# Tuning a nanobody against a PRC-barrel protein

Target, a PRC-barrel domain-containing protein from Methylocapsa (possibly a single domain): MEKTSLPEDQNAAEPVTVGKIEGADVYSLDGEPIGAIESLMIDKRSGKIAYAVMSFGGFFGIGEEFFPIPWEKLHYDSDHDAFKIDINKDDLQNAPKYRDEAAYDWSRAEGRKIHEHYGLPFLL

Starting nanobody, the binder: DVQLQASGGGSVQAGGSLRLSCVASQNISGIRRLGWYRQVPGSQRERVALIFKGRTNYAGSVEGRFTISRDNAKNSIYLQMNNLKPEDSAVYYCRADRGGFYWGQGTQVTVSS

Modelled complex:
């Protein structure tokens, strides 16, 4: 079921709180559930969202993995108040991910790995 | 695996109220994402309400009318539905997210004008 390609919405710019985005479901384009939005990473200089961190798996927080996804790879689905991305579960096996946020290195080298995985240019 | 049993559906006139319940087979106190979804025949399930990180989120069509809650002592999730409209008619499902998405069996809600 789809009919998502509509003309641009002339009233589209509605700000939302981060809390309204966190917890939203993430689906593949074929409707397979993949995960949920855990948090957003904002570039402090520009104020733009650089990554959405998607969570997947876990049992009482044990074994949960976190996947930084460049924001431009996520597509909002207003019909389901959810996000869609053109990946499947097999793509996640090799995706940049972490289990311990405190140990994750948000370096430029890691940003390059993330963008390369998702087929995006990495701009210094 | 978590088994979920939803109940409390039924028929009600527009403007009425219903309270849905969902009982889990296992302790839910550590589960961080719990939700209610609904499905009209021929459509995909859509999220109606969510508890995540101590916050509640609602679909715009039900905000202000529905309230999701949990009772960890009873391993239960609730959906209080007030001021019901015919467009709220659907099968309602609860979901718990724990190493995967676990769905309850649906409960039918029918709202007549």
């Amino acid at each position: 079921m789809e009919k998502t390609s509509l003309p641009e919405d002339q009233n589209a710019a509605e700000p939302v709180t981060v809390g309204k985005i966190e917890g939203a479901d993430v689906y593949s384009l074929d409707g397979e559930p993949i995960g949920a939005i855990e948090s957003l990473m904002i570039d402090k200089r520009s104020g733009k969202i650089a990554y959405a961190v998607m969570s997947f798996g876990g049992f009482f927080g044990i074994g949960e993995e976190f996947f930084p996804i460049p924001w431009e790879k996520l597509h909002y689905d207003s019909d389901h108040d959810a996000f869609k991305i053109d990946i499947n579960k097999d793509d996640l096996q090799n995706a940049p991910k972490y289990r311990d946020e405190a140990a994750y290195d948000w370096s430029r080298a890691e940003g390059r790995k993330i963008h390369e995985h998702y087929g995006l240019p990495f701009l210094l | 695996d978590v088994q979920l049993q939803a109940s409390g559906g039924g028929s009600v006139q527009a403007g009425g109220s219903l309270r849905l319940s969902c009982v889990a087979s296992q302790n839910i106190s550590g589960i961080r994402r719990l939700g209610w979804y609904r499905q009209v025949p021929g459509s995909q399930r859509e999220r109606v309400a969510l508890i995540f990180k101590g916050r509640t989120n609602y679909a715009g069509s039900v905000e202000g009318r529905f309230t999701i809650s949990r009772d960890n002592a009873k391993n239960s999730i609730y959906l209080q539905m007030n001021n019901l409209k015919p467009e709220d008619s659907a099968v309602y499902y609860c979901r718990a997210d724990r190493g995967g998405f676990y769905w309850g069996q649906g409960t039918q809600v029918t709202v007549s004008s």

The target site combines a helical turn (G19 to G23), strands carrying acidic D25 and E38, and a glycine-rich loop with aromatic F59 and F60. Acidic E22, E64 and D81 add negative charge. Numbering runs sequentially along each chain, without an antibody scheme.

All structures and binding effects here are computed, not measured. Each candidate is made from and compared with the working design, the best so far.

## 1. F52H, K53Y and F101L

In the binder's CDR2, F52 rests on target E22, G23 and E38, while K53 forms salt bridges with both glutamates. In CDR3, F101 lies against target P33 and G35.

The candidate scores far below the starting design and is dropped. The model cannot place it reliably. Losing a positive charge beside the glutamates is one plausible cause.

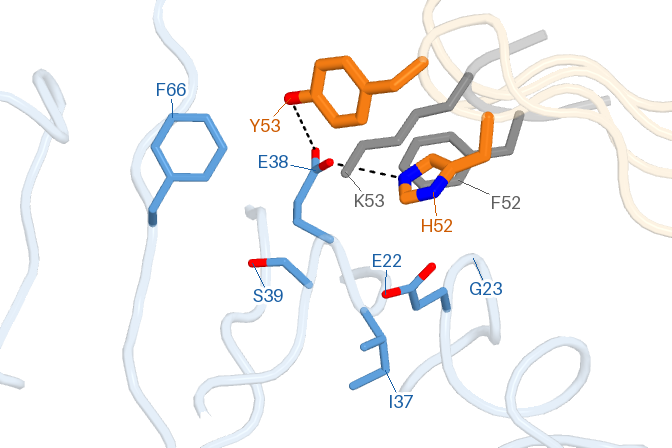
Binder F52H and K53Y near target E22, G23 and E38, with old side chains gray, new ones orange and target residues blue. Only one of the repeated predictions is pictured each time, with dashes for its possible hydrogen bonds; the description keeps to bonds found in a majority of the models.

## 2. F52V, G99N and F101E

Binder F52 and F101 again change, together with CDR3's G99, whose backbone hydrogen-bonds to that of target G58.

The calculation strongly disfavors the combination, and no dependable pose emerges. Glutamate may suit the nonpolar P33 patch poorly, but the three effects cannot be separated.

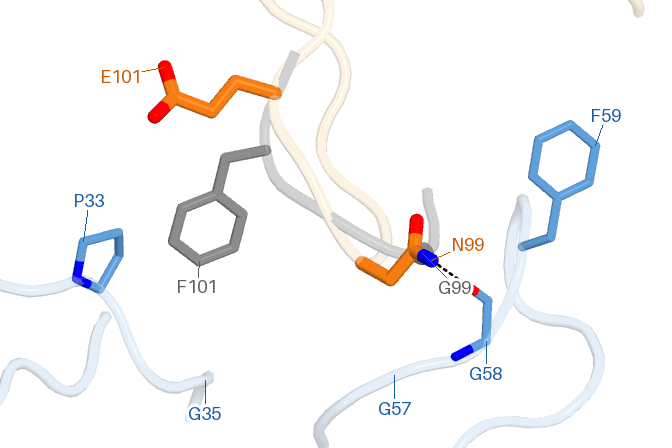
Binder G99N and F101E with target P33, G35 and G57 to F59.

## 3. L50Y and N57G

In the binder's CDR2, L50 sits against target G23, and N57 hydrogen-bonds to the backbone of target G19.

The pair is predicted to weaken binding, leaving the pose uncertain. Tyrosine may crowd the helix, and glycine has no side chain to make asparagine's bond.

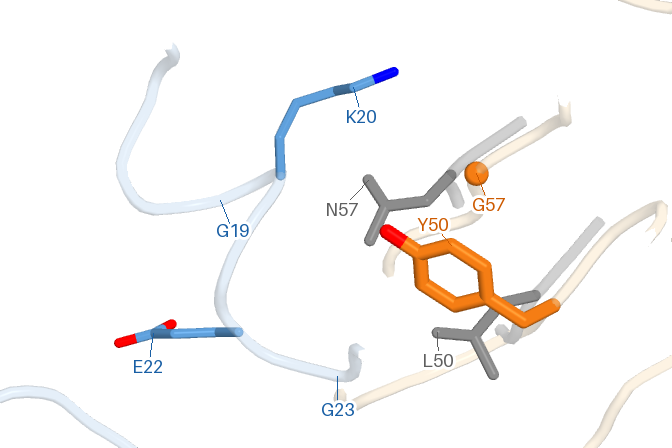
Binder L50Y and N57G beside target G19, K20, E22 and G23.

## 4. G30S, N57D and R98I

Binder G30, in CDR1, grazes target F60. Binder N57 bonds to target G19, and R98, in CDR3, lies on target F59 and F60.

The candidate scores about level with the working design and is not kept. Binder S30 hydrogen-bonds to the target F60 backbone, D57 forms a salt bridge with target K20, and I98 touches only target F59. Gains and losses may cancel.

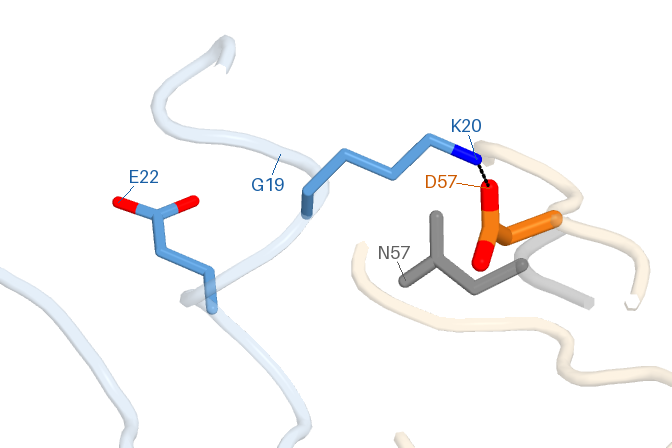
Binder N57D beside target G19, K20 and E22.

## 5. N27I and K53N

Binder N27, in CDR1, only brushes target F60. Binder K53 pairs with target E22 and E38 and hydrogen-bonds to the E38 backbone.

These replacements are predicted to destabilize the complex, and the placement is unreliable. As in candidate 1, removing lysine's charge is a suspect, though neither candidate tests it alone.

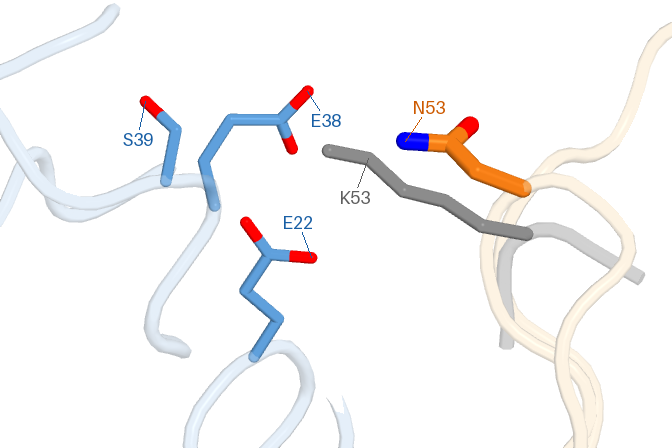
Binder K53N with target E22, E38 and S39.

## 6. G30I and F52L

Binder G30 lightly contacts target F60, and binder F52 covers target E22, G23 and E38.

This candidate scores below the working design. No trustworthy pose is available to explain why, although branched isoleucine may restrict a loop shape that glycine allows.

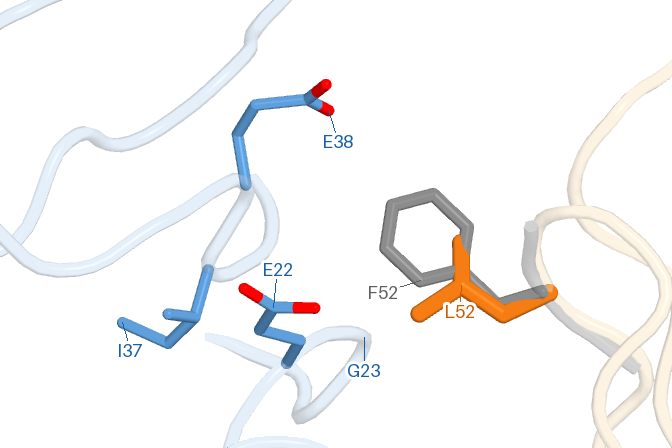
Binder F52L, laid onto the earlier design's pose, near target E22, G23, I37 and E38.

## 7. S29N, I31L and R33W

All three positions are in the binder's CDR1. S29 and I31 have no consistent target partner, whereas R33 forms a salt bridge with target D25 and leans on A36.

Binding is predicted to weaken sharply, and the model finds no convincing arrangement. Bulky, neutral tryptophan cannot reproduce the salt bridge, making it the likeliest contributor.

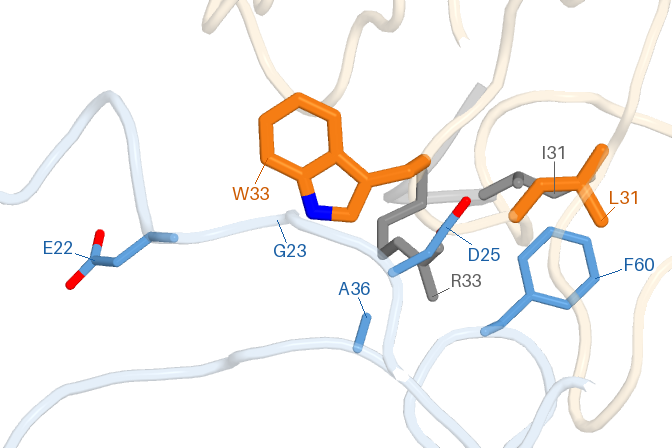
Binder R33W and I31L, laid onto the earlier design's pose, with target D25, A36 and F60.

## 8. R33K, L50Q and R98A

Binder R33 pairs with target D25, L50 contacts target G23, and R98 rests on target F59 and F60.

The calculation favors this candidate, and all three replacements enter the working design. Binder K33 keeps the D25 salt bridge, and both K33 and Q50 hydrogen-bond to the target G23 backbone. Binder A98 only skims the aromatic loop.

Glycine leaves its backbone accessible, so polar partners may suit G23, though no single replacement can be credited. The gain comes despite binder R47 losing its bond to G23, and K53 losing its links to target E22 and the E38 backbone.

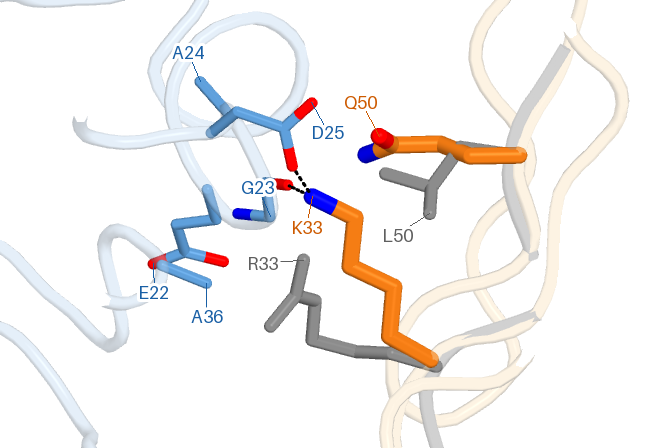
Binder R33K and L50Q with target E22 to D25 and A36.

## 9. F52I and A98G

Binder F52 spans target E22, G23 and E38, while binder A98 grazes target G58 to F60.

The candidate scores well below the working design. Binder I52 retains only target G23, and binder R55 loses contact with target G19. Binder G98 gains a backbone hydrogen bond with target F60. Reduced coverage of the helix or a looser CDR3 could outweigh that bond.

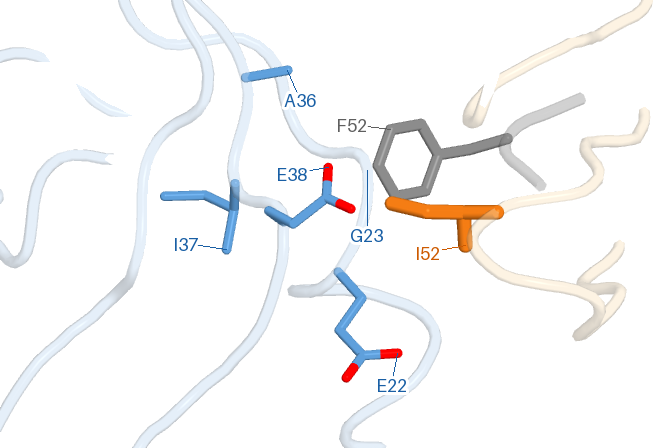
Binder F52I near target E22, G23 and A36 to E38.

## 10. G30N, R32Y and A98I

Binder G30 and A98 sit at the edge of the target's aromatic loop. Binder R32, in CDR1, forms salt bridges with target E38 and E64.

The set is strongly disfavored and yields no reliable pose. Isoleucine at 98 appears in candidate 4 without a net cost, so suspicion falls more on the lost arginine charge.

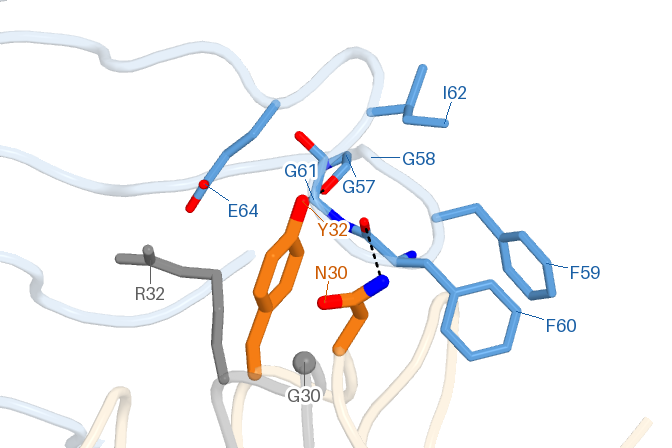
Binder R32Y and G30N with target G57 to I62 and E64.

## 11. F52V

Binder F52, lying across target E22, G23 and E38, changes alone to the smaller valine.

The replacement is predicted to destabilize the complex severely, and the pose becomes uncertain. This particular working design appears to depend on the ring, perhaps for the surface it covers.

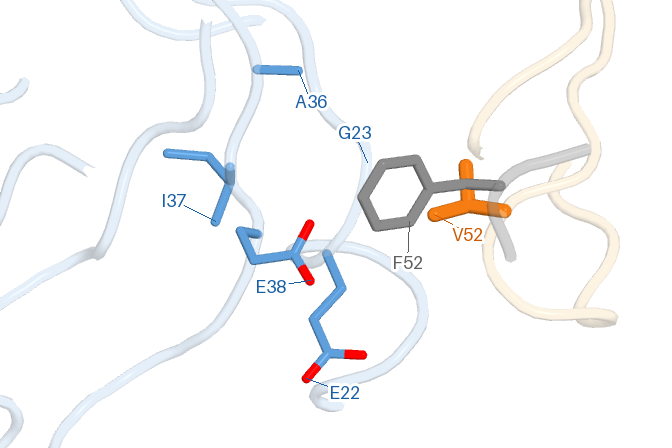
Binder F52V beside target E22, G23 and A36 to E38.

## 12. D97T

Binder D97, in CDR3, sits close to target D25, and both are negatively charged.

The replacement is predicted to strengthen binding and joins the working design. Binder T97 makes only slight contact with target A36, so relief of charge repulsion is the likely benefit.

The pose also shifts. Binder V2 reaches target F59, and R32 settles against target E38 and F66. Meanwhile binder Y37 loses its hydrogen bond to target D25, and Q50 leaves target G23.

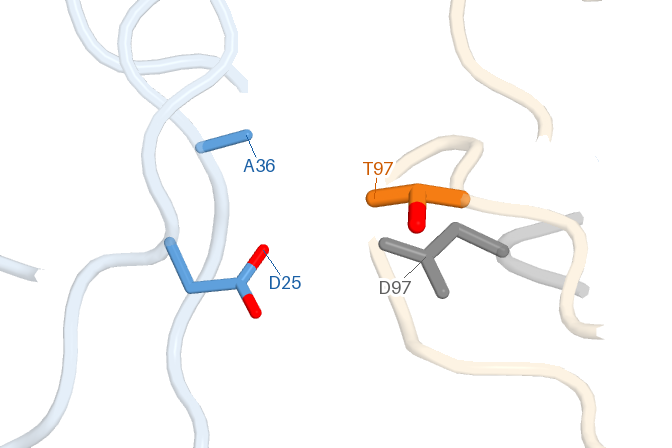
Binder D97T with target D25 and A36.

## 13. G99L

The backbone of binder G99 now hydrogen-bonds to target G57 and E64.

Leucine here scores far below glycine, with no credible pose. A side chain probably obstructs this close backbone approach or disfavors the required turn, which also fits candidate 2, containing G99N.

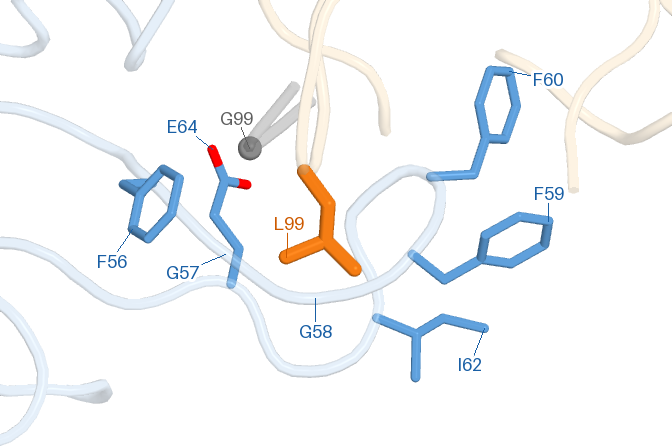
Binder G99L, laid onto the earlier design's pose, near target F56 to F60, I62 and E64.

## 14. F52V and T56L

Binder F52 still covers target E22, G23 and E38. Binder T56, also in CDR2, has no lasting target contact.

The pair is predicted to stabilize the complex, and both replacements enter the working design. Binder V52 touches target E22 and G23, while L56 has no steady partner. Binder K33 trades target G23 for backbone hydrogen bonds to E22 and I37, R47 regains its bond to G23, and R32 leaves target F66.

Valine alone is strongly disfavored in candidate 11, so context matters. The pose shift after D97T, an indirect effect of L56, or both may explain the reversal. The contacts do not settle it.

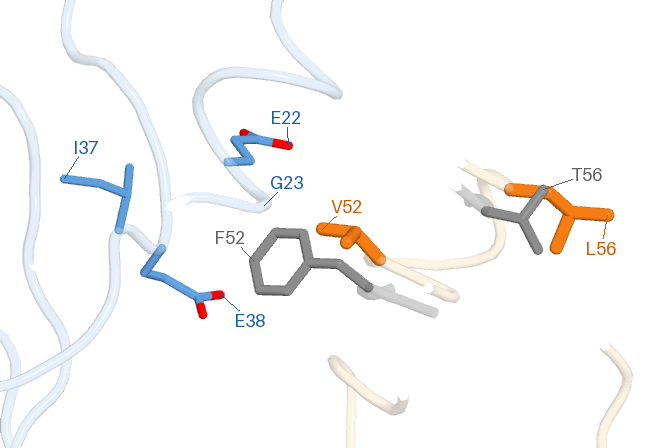
Binder F52V and T56L with target E22, G23, I37 and E38.

## 15. N27Q and Y102G

Binder N27 brushes target F60. Binder Y102, in CDR3, lies against target F59 and F60 and hydrogen-bonds to the F60 backbone.

Predicted binding weakens greatly, and the model cannot settle on a placement. Removing the tyrosine side chain probably matters more than lengthening a peripheral amide.

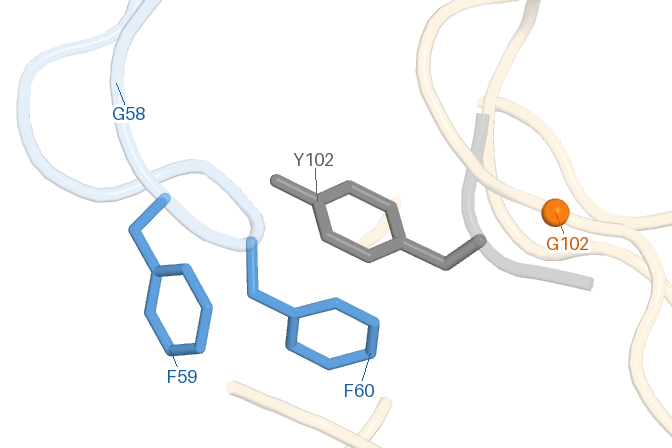
Binder Y102G, laid onto the earlier design's pose, beside target G58 to F60.

## 16. Y102K

Binder Y102, the partner of target F59 and F60, changes alone to lysine.

The calculation strongly disfavors it, again without a dependable pose. A flexible, charged chain seems a poor substitute for a ring against phenylalanines, even on an acidic target.

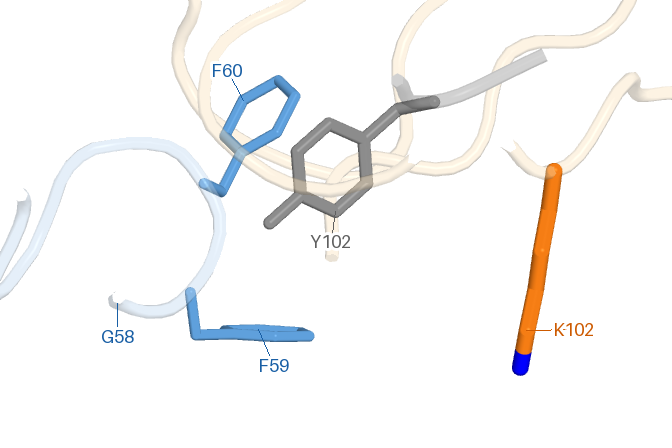
Binder Y102K, laid onto the earlier design's pose, with target G58 to F60.

## What this target wants from a binder

The best design is candidate 14: DVQLQASGGGSVQAGGSLRLSCVASQNISGIRKLGWYRQVPGSQRERVAQIVKGRLNYAGSVEGRFTISRDNAKNSIYLQMNNLKPEDSAVYYCRATAGGFYWGQGTQVTVSS

It carries R33K, L50Q, F52V, T56L, D97T and R98A. It scores far above the start, although its predicted interface is only moderately confident.

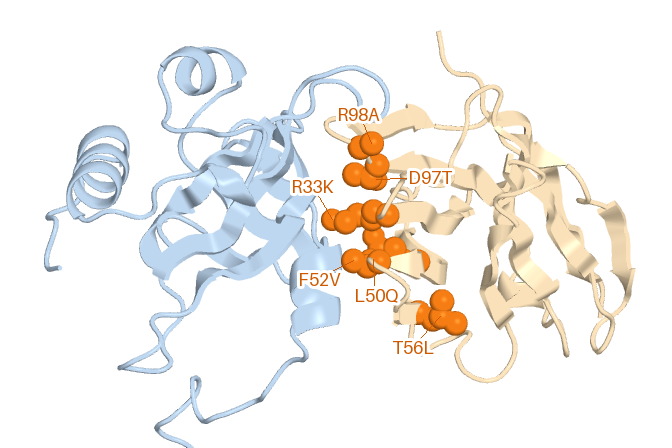
The whole final complex, with the target pale blue, the binder pale orange and side chains differing from the start as orange spheres.

The predictions favor positive side chains facing the target's acidic residues. In the final model, binder R32 pairs with target E38 and E64, K53 with E22 and E38, R55 with E22, R95 with D25, and R47 with D81. They disfavor negative charge near target D25, as D97T shows in isolation.

Around the target helix, the favored design offers hydrogen-bond donors to the backbone, through binder K33, R47, Q50 and N57. Position 52 supplies nonpolar contact, with valine favored only alongside T97 and L56.

The target's aromatic loop appears to want a ring at binder 102, supported by V2, I28, I31, A96 and A98 around target F60, and a glycine at binder 99. Binder F101 covers target P33 and G35.

The clearest changes to avoid are a bulky side chain at 99 and the loss of tyrosine at 102. Removing the charge at 32, 33 or 53, or the ring at 101, also looks unfavorable, though that evidence comes only from combined replacements.